# Antibody Fv variants against a ChsH2 rubredoxin-like zinc ribbon protein

Target sequence: MALTLERNVLKFYQGLEQGIIYGRKCTECGAVEFPPHYACNECGYHETEWVELSGKGVLKSVILPVSLNADNKLAAIGDYCFGIVQLEEGCEFNSTIFGVNAENADAIRAKLPVPVHAKFVPMDGYTTLLFEVDKDAL

Starting Fv: VH: QVQLVQSGAEVKKPGASVKVSCKASGYTFDHPSINWVRQAPGQGLEWMGEILASLGLTYYDEKFQGRVTMTRDTSISTAYMELSRLRSDDTAVYYCAREGETITFGFAYWGQGTTVTVSS VL: DIQMTQSPSFLSASVGDRVTITCRASQYVGKYLAWYQQKPEKAPKRLIYKASSLDSGVPSRFSGSGSGTEFTLTISSLQPEDFATYYCQQDFNLEVTFGQGTKLEIK

Modelled complex:
């Protein structure tokens, strides 16, 4: 059983239930891992420590949903896109970002990178982490 | 106020199973994980594992892997620990415990304990 | 597996004494360390978390220090109600482990 990965997943979701975003910071080079990992992806060092992340970052790309990749649950919450988010702590990942639609997408692309913040989205029985464009960037 | 109230004492024979309950109140049950810790007579504390109630996600200490099962019923805010194939050295007080407001800094809240006696 | 070793295992001291209990981890645990007090037939009570943070309601005569692999619990002026067994506990990565305990007797 891969218990190491499973325990950090448990702790990460425990954090999201409380509105906390946990990552892990390398004790050697200081790189922040998100999603959290017990080993550092930057320098390969085997020790990382829990850190709380701000949830602040920037949107670096915008891909609007089409019929093939549209999600009705997300659409019920609000207008959204897919894109690359970079947290202020440095980590990058693909996410879903609310506050973007066909009407404003070109304006947002012209301004990239634009500020985003974490959005804790309840699902049936758990909370997931997505993002939303800051209101003053629209 | 957070309270953890456990089921009553159990007497079991070797080879049987025991299921201890831990009813939580004073907080939203989908908050921090419920942990199980045991203490044999005259001995120290031994962590068995944890369950995150919202997802039913469990993590067991390797020593108990294959014998312990942790479950929950969110409708009654209750966590369960079941230990199978009991041996006499499983005689202990079994505690449920919850972390404080942040993870990995120990258990701020404890149940009263459940004595399990395993004897032939 | 991270082993936590407490020192001493038994301690006898007088009311008013300054008492220090040491906890040593076999591997780095950062500040992921807690201290507990357990009185006979009672559940443990957390005193210190994050190596040095005092829980609410815990008397200020209790303090914790250390990081990495070596930690101390200090009682600055021992009181009669401090008779108990004390445990350290780490929760760094893979599992939670406790020290073997320090039984404090007051005379």
């Amino acid at each position: 059983m891969a218990l190491t990965l499973e325990r950090n997943v448990l702790k990460f979701y425990q954090g999201l239930e409380q509105g906390i975003i946990y990552g892990r910071k390398c004790t050697e080079c200081g790189a922040v891992e998100f999603p959290p990992h017990y080993a550092c992806n930057e320098c390969g060092y085997h020790e990382t420590e829990w850190v709380e992340l701000s949830g602040k970052g920037v949107l670096k790309s915008v891909i609007l949903p089409v019929s093939l990749n549209a999600d009705n649950k997300l659409a019920a919450i609000g207008d959204y896109c897919f894109g690359i988010v970079q947290l202020e702590e440095g980590c990058e990942f693909n996410s879903t970002i609310f506050g973007v639609n066909a009407e404003n997408a070109d304006a947002i692309r012209a301004k990239l990178p634009v500020p985003v913040h974490a959005k804790f989205v309840p699902m049936d029985g758990y909370t997931t982490l997505l993002f939303e464009v800051d209101k003053d960037a629209l | 106020q957070v309270q953890l109230v456990q089921s009553g004492a159990e007497v079991k024979k070797p080879g049987a199973s025991v299921k201890v309950s831990c009813k939580a109140s004073g907080y939203t049950f989908d908050h921090p994980s419920i942990n199980w810790v045991r203490q044999a007579p005259g001995q120290g504390l031994e962590w068995m594992g944890e369950i995150l109630a919202s997802l039913g996600l469990t993590y067991y200490d390797e020593k108990f892997q294959g014998r312990v099962t942790m479950t929950r019923d969110t409708s009654i805010s209750t966590a369960y620990m079941e230990l199978s194939r009991l041996r006499s050295d499983d005689t202990a007080v079994y505690y449920c415990a919850r972390e404080g407001e942040t993870i990995t800094f120990g258990f701020a809240y404890w149940g009263q304990g459940t004595t399990v006696t395993v004897s032939s | 597996d991270i082993q936590m070793t407490q020192s001493p295992s038994f301690l006898s001291a007088s009311v008013g004494d300054r008492v220090t209990i040491t906890c040593r981890a076999s591997q780095y645990v950062g500040k992921y360390l807690a201290w507990y007090q357990q009185k006979p037939e009672k559940a443990p009570k957390r005193l210190i978390y994050k190596a040095s943070s005092l829980d609410s309601g815990v008397p200020s005569r209790f303090s914790g220090s250390g990081s990495g692999t070596e930690f101390t619990l200090t009682i600055s002026s021992l009181q009669p109600e401090d008779f108990a067994t004390y445990y350290c506990q780490q929760d760094f990565n893979l599992e939670v482990t406790f020290g073997q305990g320090t039984k404090l007797e007051i005379k």

The target is a ChsH2 rubredoxin-like zinc ribbon domain-containing protein from the Terrabacteria group, possibly a single domain of it. The site combines a helical face (R7, L10, K11, Y13, Q14, E17, Q18), strand residues (Y22, R24, T48, E49, W50) and loops bearing Y38, E47, G125 and Y126.

Binder residues are prefixed HC (heavy chain) or LC (light chain) and numbered sequentially along each chain; target residues have no prefix. All structures and binding effects described here are computed, and none has been measured experimentally.

## Round 1: HC S54T + HC E101L

HC S54 in CDR-H2 grazes E17 and G125, while HC E101 in CDR-H3 just reaches Q18. Mutating both is predicted to destabilize the complex relative to the starting design, which remains the running best. The variant has no reliable pose, and such marginal contacts do not explain the loss or assign it to either mutation.

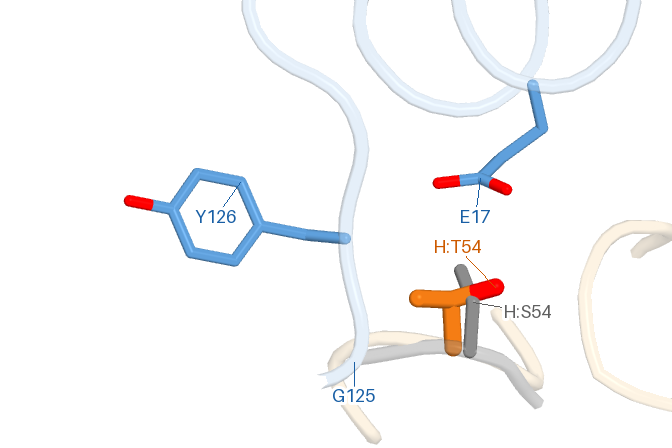
HC S54T overlaid on the earlier pose near E17, G125 and Y126, with the old side chain gray, the new one orange and target residues blue. Each close-up shows one of several predicted models, with close polar atoms joined by dashes; only those that persist from model to model count as bonds in the text.

## Round 2: LC Y32F

LC Y32 in CDR-L1 lies against E49 and W50 and hydrogen-bonds to the W50 backbone. Phenylalanine is predicted to destabilize the complex and is not kept. Its placement is uncertain, but it lacks only the hydroxyl, suggesting that the hydrogen bond matters.

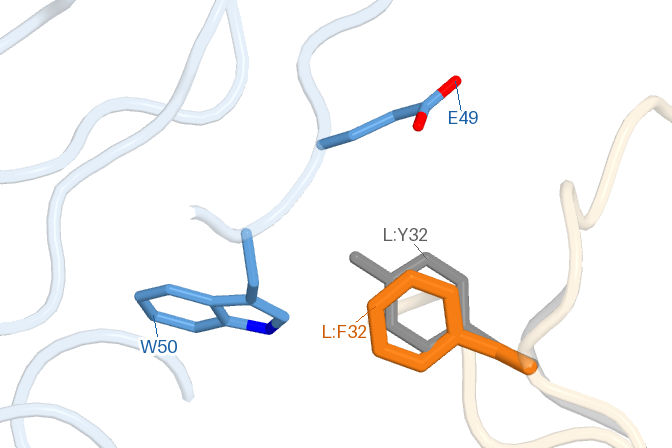
LC Y32F overlaid on the earlier pose beside E49 and W50.

## Round 3: HC S33E

HC S33 in CDR-H1 hydrogen-bonds to Q14 through both backbone and side chain. The prediction for glutamate is a less stable complex, so serine stays. No dependable pose emerges; a longer, charged side chain may fit poorly so close to the target helix.

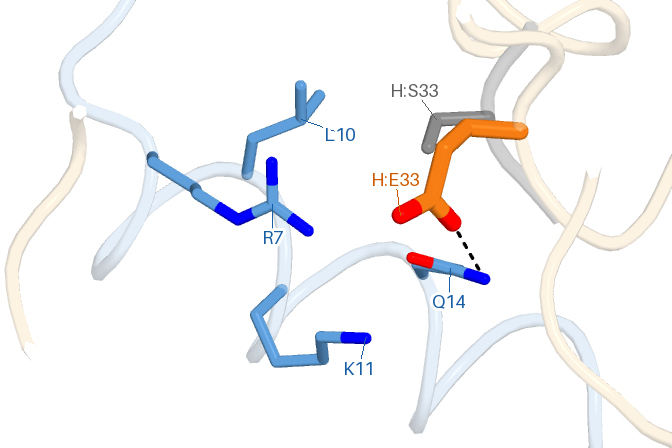
HC S33E with R7, L10, K11 and Q14.

## Round 4: HC E99W

HC E99 in CDR-H3 forms a salt bridge with K11 and a hydrogen bond with Q14. Tryptophan is predicted to destabilize the complex and is set aside. The new geometry is unresolved, but a bulky neutral ring presumably cannot replace the carboxylate as a partner for lysine.

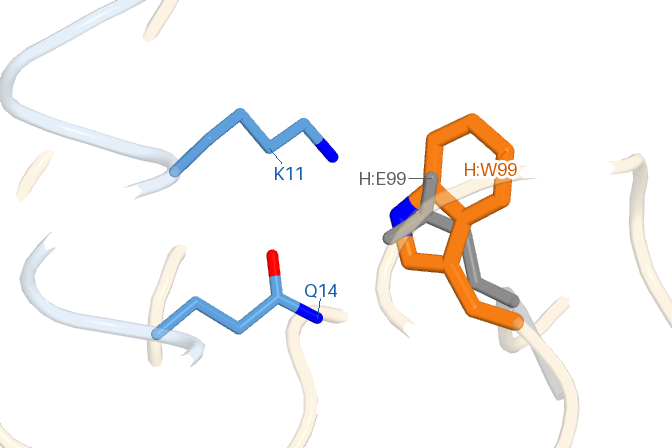
HC E99W with K11 and Q14.

## Round 5: LC L94D

LC L94 in CDR-L3 rests against T4. Aspartate is predicted to stabilize the complex, and this variant becomes the running best. LC D94 contacts Y38 and hydrogen-bonds to it, while HC H31 gains a hydrogen bond to the E17 backbone. A polar group able to engage the tyrosine probably suits this position better than a hydrocarbon.

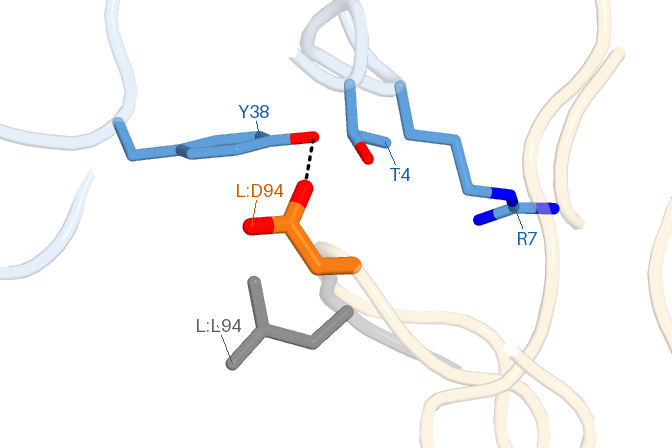
LC L94D with T4, R7 and Y38.

## Round 6: HC I103G

HC I103 in CDR-H3 nestles among K11, Q14, Y22 and W50, bridging helix and strands. Glycine is predicted to destabilize the complex strongly, and isoleucine is retained. The variant cannot be placed reliably. Removing the side chain likely empties a partly aromatic pocket and loosens the loop.

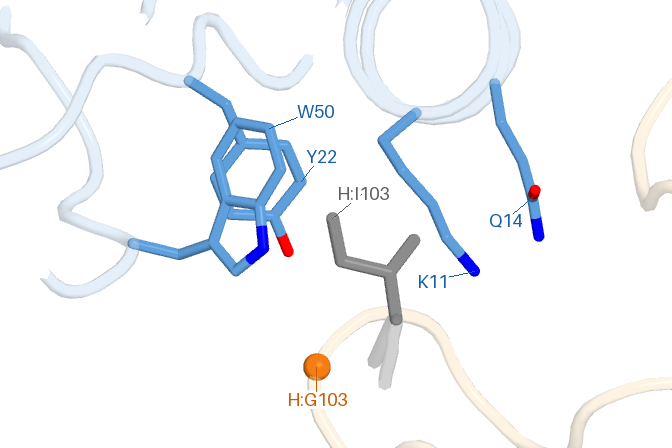
HC I103G with K11, Q14, Y22 and W50.

## Round 7: HC E99Q + HC I103T

HC E99 pairs with K11 and bonds to Q14; HC I103 touches both, along with Y22 and W50. A large destabilization is predicted for the double mutation, which is dropped without yielding a trustworthy pose. Glutamine removes the charge and threonine reduces the nonpolar surface. Either could be costly, and their shares cannot be separated.

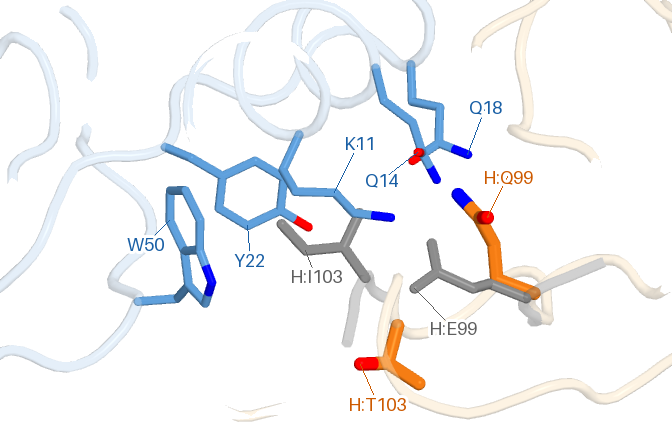
HC E99Q + HC I103T overlaid on the earlier pose among K11, Q14, Q18, Y22 and W50.

## Round 8: HC D30T + LC F92Y

HC D30 in CDR-H1 skims E17 and G125, and LC F92 in CDR-L3 leans on E47. Together the mutations are predicted to stabilize the complex, and both join LC L94D in the running best.

LC Y92 hydrogen-bonds to the T48 backbone, HC T30 only brushes E17, and HC L57 loses a contact with L5. The added hydroxyl may help, as may removing a negative charge near E17, but neither mutation is tested alone.

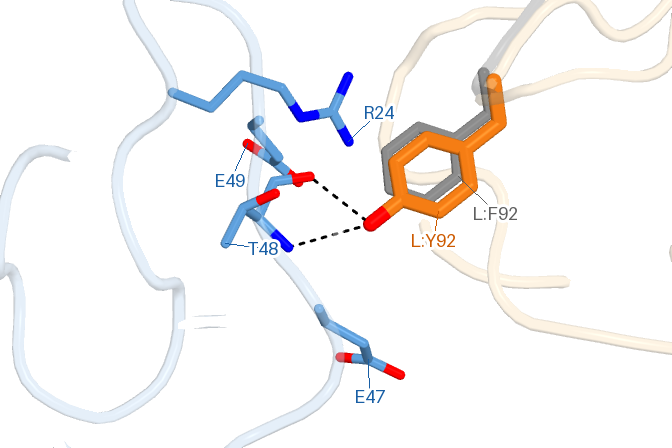
LC F92Y with R24, E47, T48 and E49.

## Round 9: LC D94Q

LC D94 sits against Y38 and hydrogen-bonds to it. Glutamine leaves predicted stability about the same, so aspartate stays. LC Q94 preserves these interactions and adds a hydrogen bond to the R7 backbone; HC L57 gains contact with Y13 as HC T104 loses contact with K11. The position appears to favor hydrogen bonding to Y38 without requiring a charge.

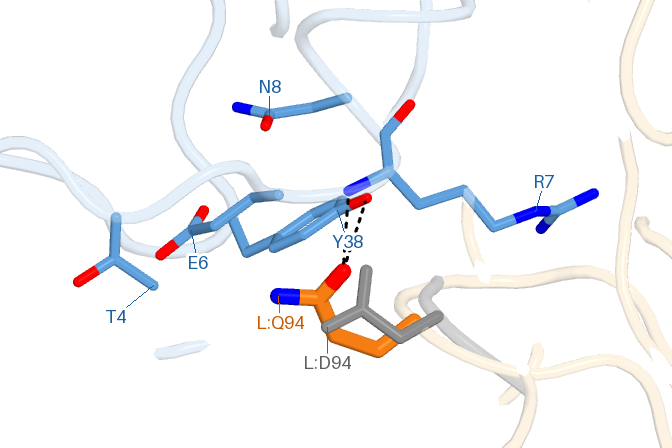
LC D94Q with T4, E6, R7, N8 and Y38.

## Round 10: HC L55W

HC L55 in CDR-H2 lies against Y13 and Y126. Tryptophan is predicted to be roughly neutral, and the running best is unchanged. The larger ring meets the same tyrosines, so extra bulk seems to be accommodated without benefit.

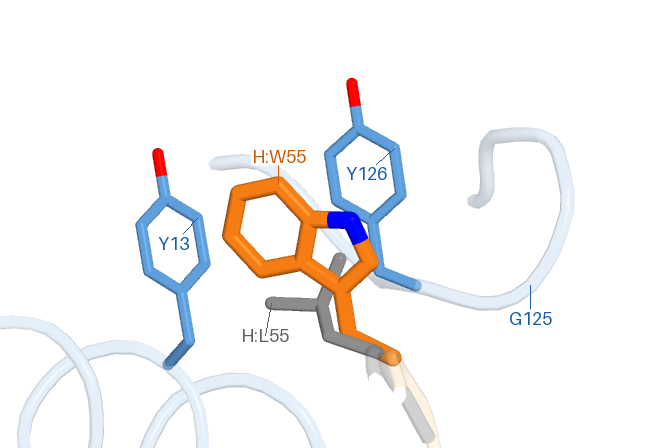
HC L55W with Y13, G125 and Y126.

## Round 11: HC L55S

The same leucine, in contact with Y13 and Y126, is changed to serine. Computed stability hardly shifts, and leucine is kept. HC S55 trades the aromatic contacts for a backbone-to-backbone hydrogen bond with G125. Elsewhere, HC W47 meets R7 and HC T104 parts from K11. These changes may offset one another, or the side chain here may simply contribute little.

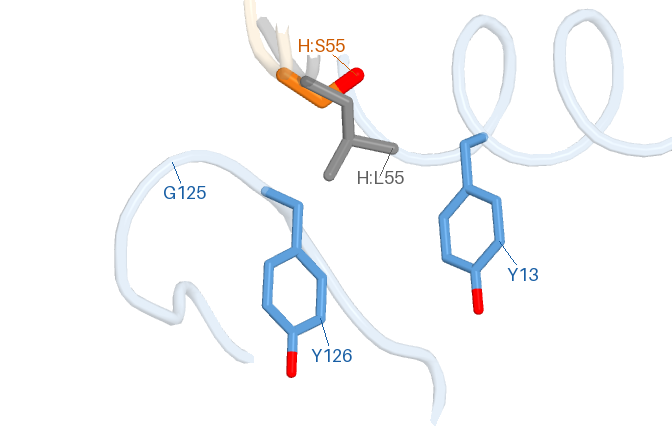
HC L55S with Y13, G125 and Y126.

## Round 12: HC E50Y

HC E50 in CDR-H2 forms salt bridges with R7 and K11 and touches L10. Tyrosine is predicted to destabilize the complex severely and is not carried forward. With no reliable structure, the likely explanation is that these basic residues lose an acidic partner, perhaps with added crowding from the ring.

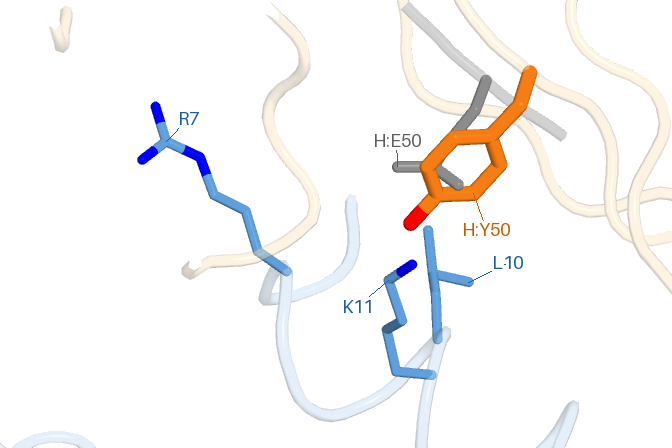
HC E50Y with R7, L10 and K11.

## Round 13: LC Y32H + LC V96L

LC Y32 contacts E49 and W50 and bonds to the W50 backbone, whereas LC V96 in CDR-L3 scarcely reaches R7. The pair is predicted to destabilize the complex, and neither mutation is kept.

LC H32 makes no persistent target contact, and LC L96 remains marginal. LC Y28 loses its packing against E47 and E49, as does HC T104 against K11, although LC Y92 engages E47 and HC W47 meets R7. Loss of the tyrosine is a plausible cause, consistent with round 2, but an effect of LC V96L cannot be excluded.

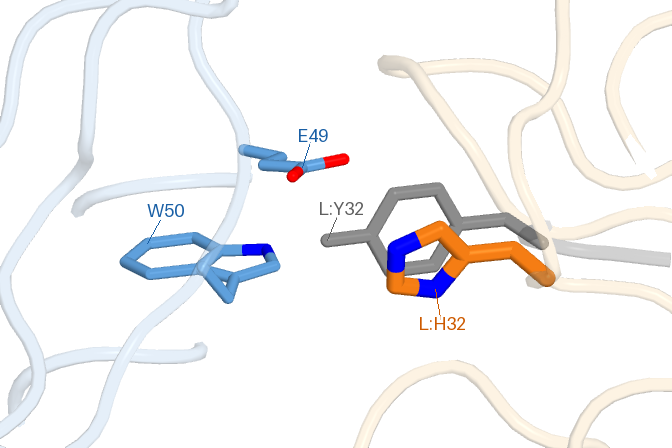
LC Y32H with E49 and W50.

## Round 14: HC P32S

HC P32 in CDR-H1 makes only glancing contact with Q14 and Q18. Serine is predicted to stabilize the complex and enters the running best. HC S32 itself merely grazes Q14, but the neighboring HC H31 backbone gains a hydrogen bond to Q18, and framework residue HC W47 contacts R7. The benefit is probably indirect, with removal of the rigid proline letting the loop settle against the helix.

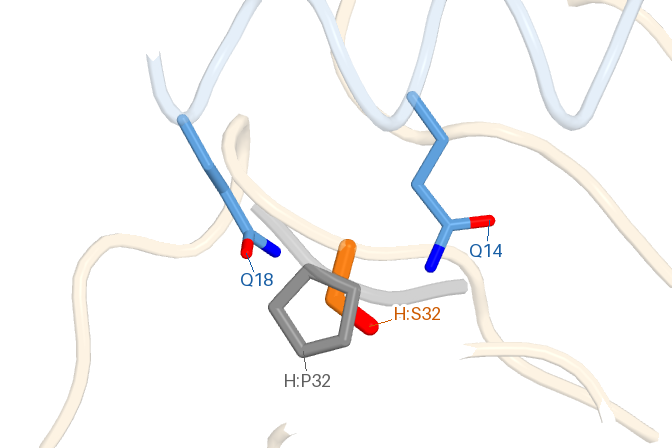
HC P32S with Q14 and Q18.

## Overall best design

The best design carries HC D30T + HC P32S + LC F92Y + LC L94D. Its complex is predicted to be far more stable than that of the starting Fv, and its interface is modelled with moderate confidence.

Final Fv: VH: QVQLVQSGAEVKKPGASVKVSCKASGYTFTHSSINWVRQAPGQGLEWMGEILASLGLTYYDEKFQGRVTMTRDTSISTAYMELSRLRSDDTAVYYCAREGETITFGFAYWGQGTTVTVSS VL: DIQMTQSPSFLSASVGDRVTITCRASQYVGKYLAWYQQKPEKAPKRLIYKASSLDSGVPSRFSGSGSGTEFTLTISSLQPEDFATYYCQQDYNDEVTFGQGTKLEIK

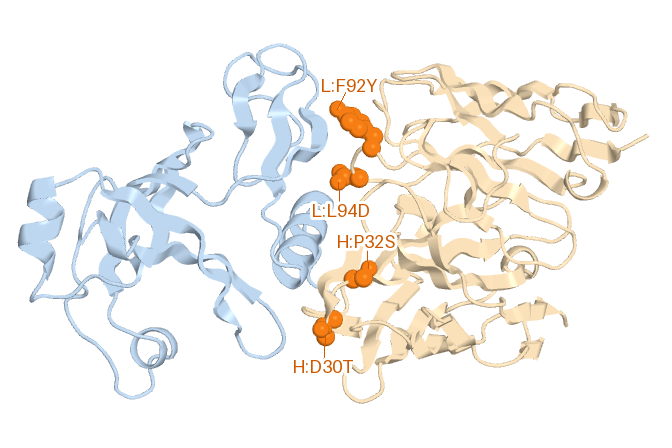
The final complex, with the target pale blue, the binder pale orange and side chains that differ from the start as orange spheres.

## What the target wants from a binder

The predictions favor acidic side chains facing the basic residues of the helix: HC E50 toward R7 and K11, and HC E99 toward K11. LC D91 also pairs with R7, although it is never varied. Toward the strands, they favor a substantial hydrophobic residue at HC 103 and a tyrosine at LC 32 whose hydroxyl reaches the W50 backbone.

Around this core, the models prefer aspartate or glutamine at LC 94 to bond with Y38, and serine over proline at HC 32. Tyrosine at LC 92 and threonine at HC 30 are favored as a pair, while HC 55 tolerates both small and large side chains.

The changes predicted to cost stability, and so to be avoided, are replacing the core glutamates with aromatic residues, stripping the side chain from HC 103, removing the hydroxyl of LC Y32, and putting glutamate in place of the small HC S33.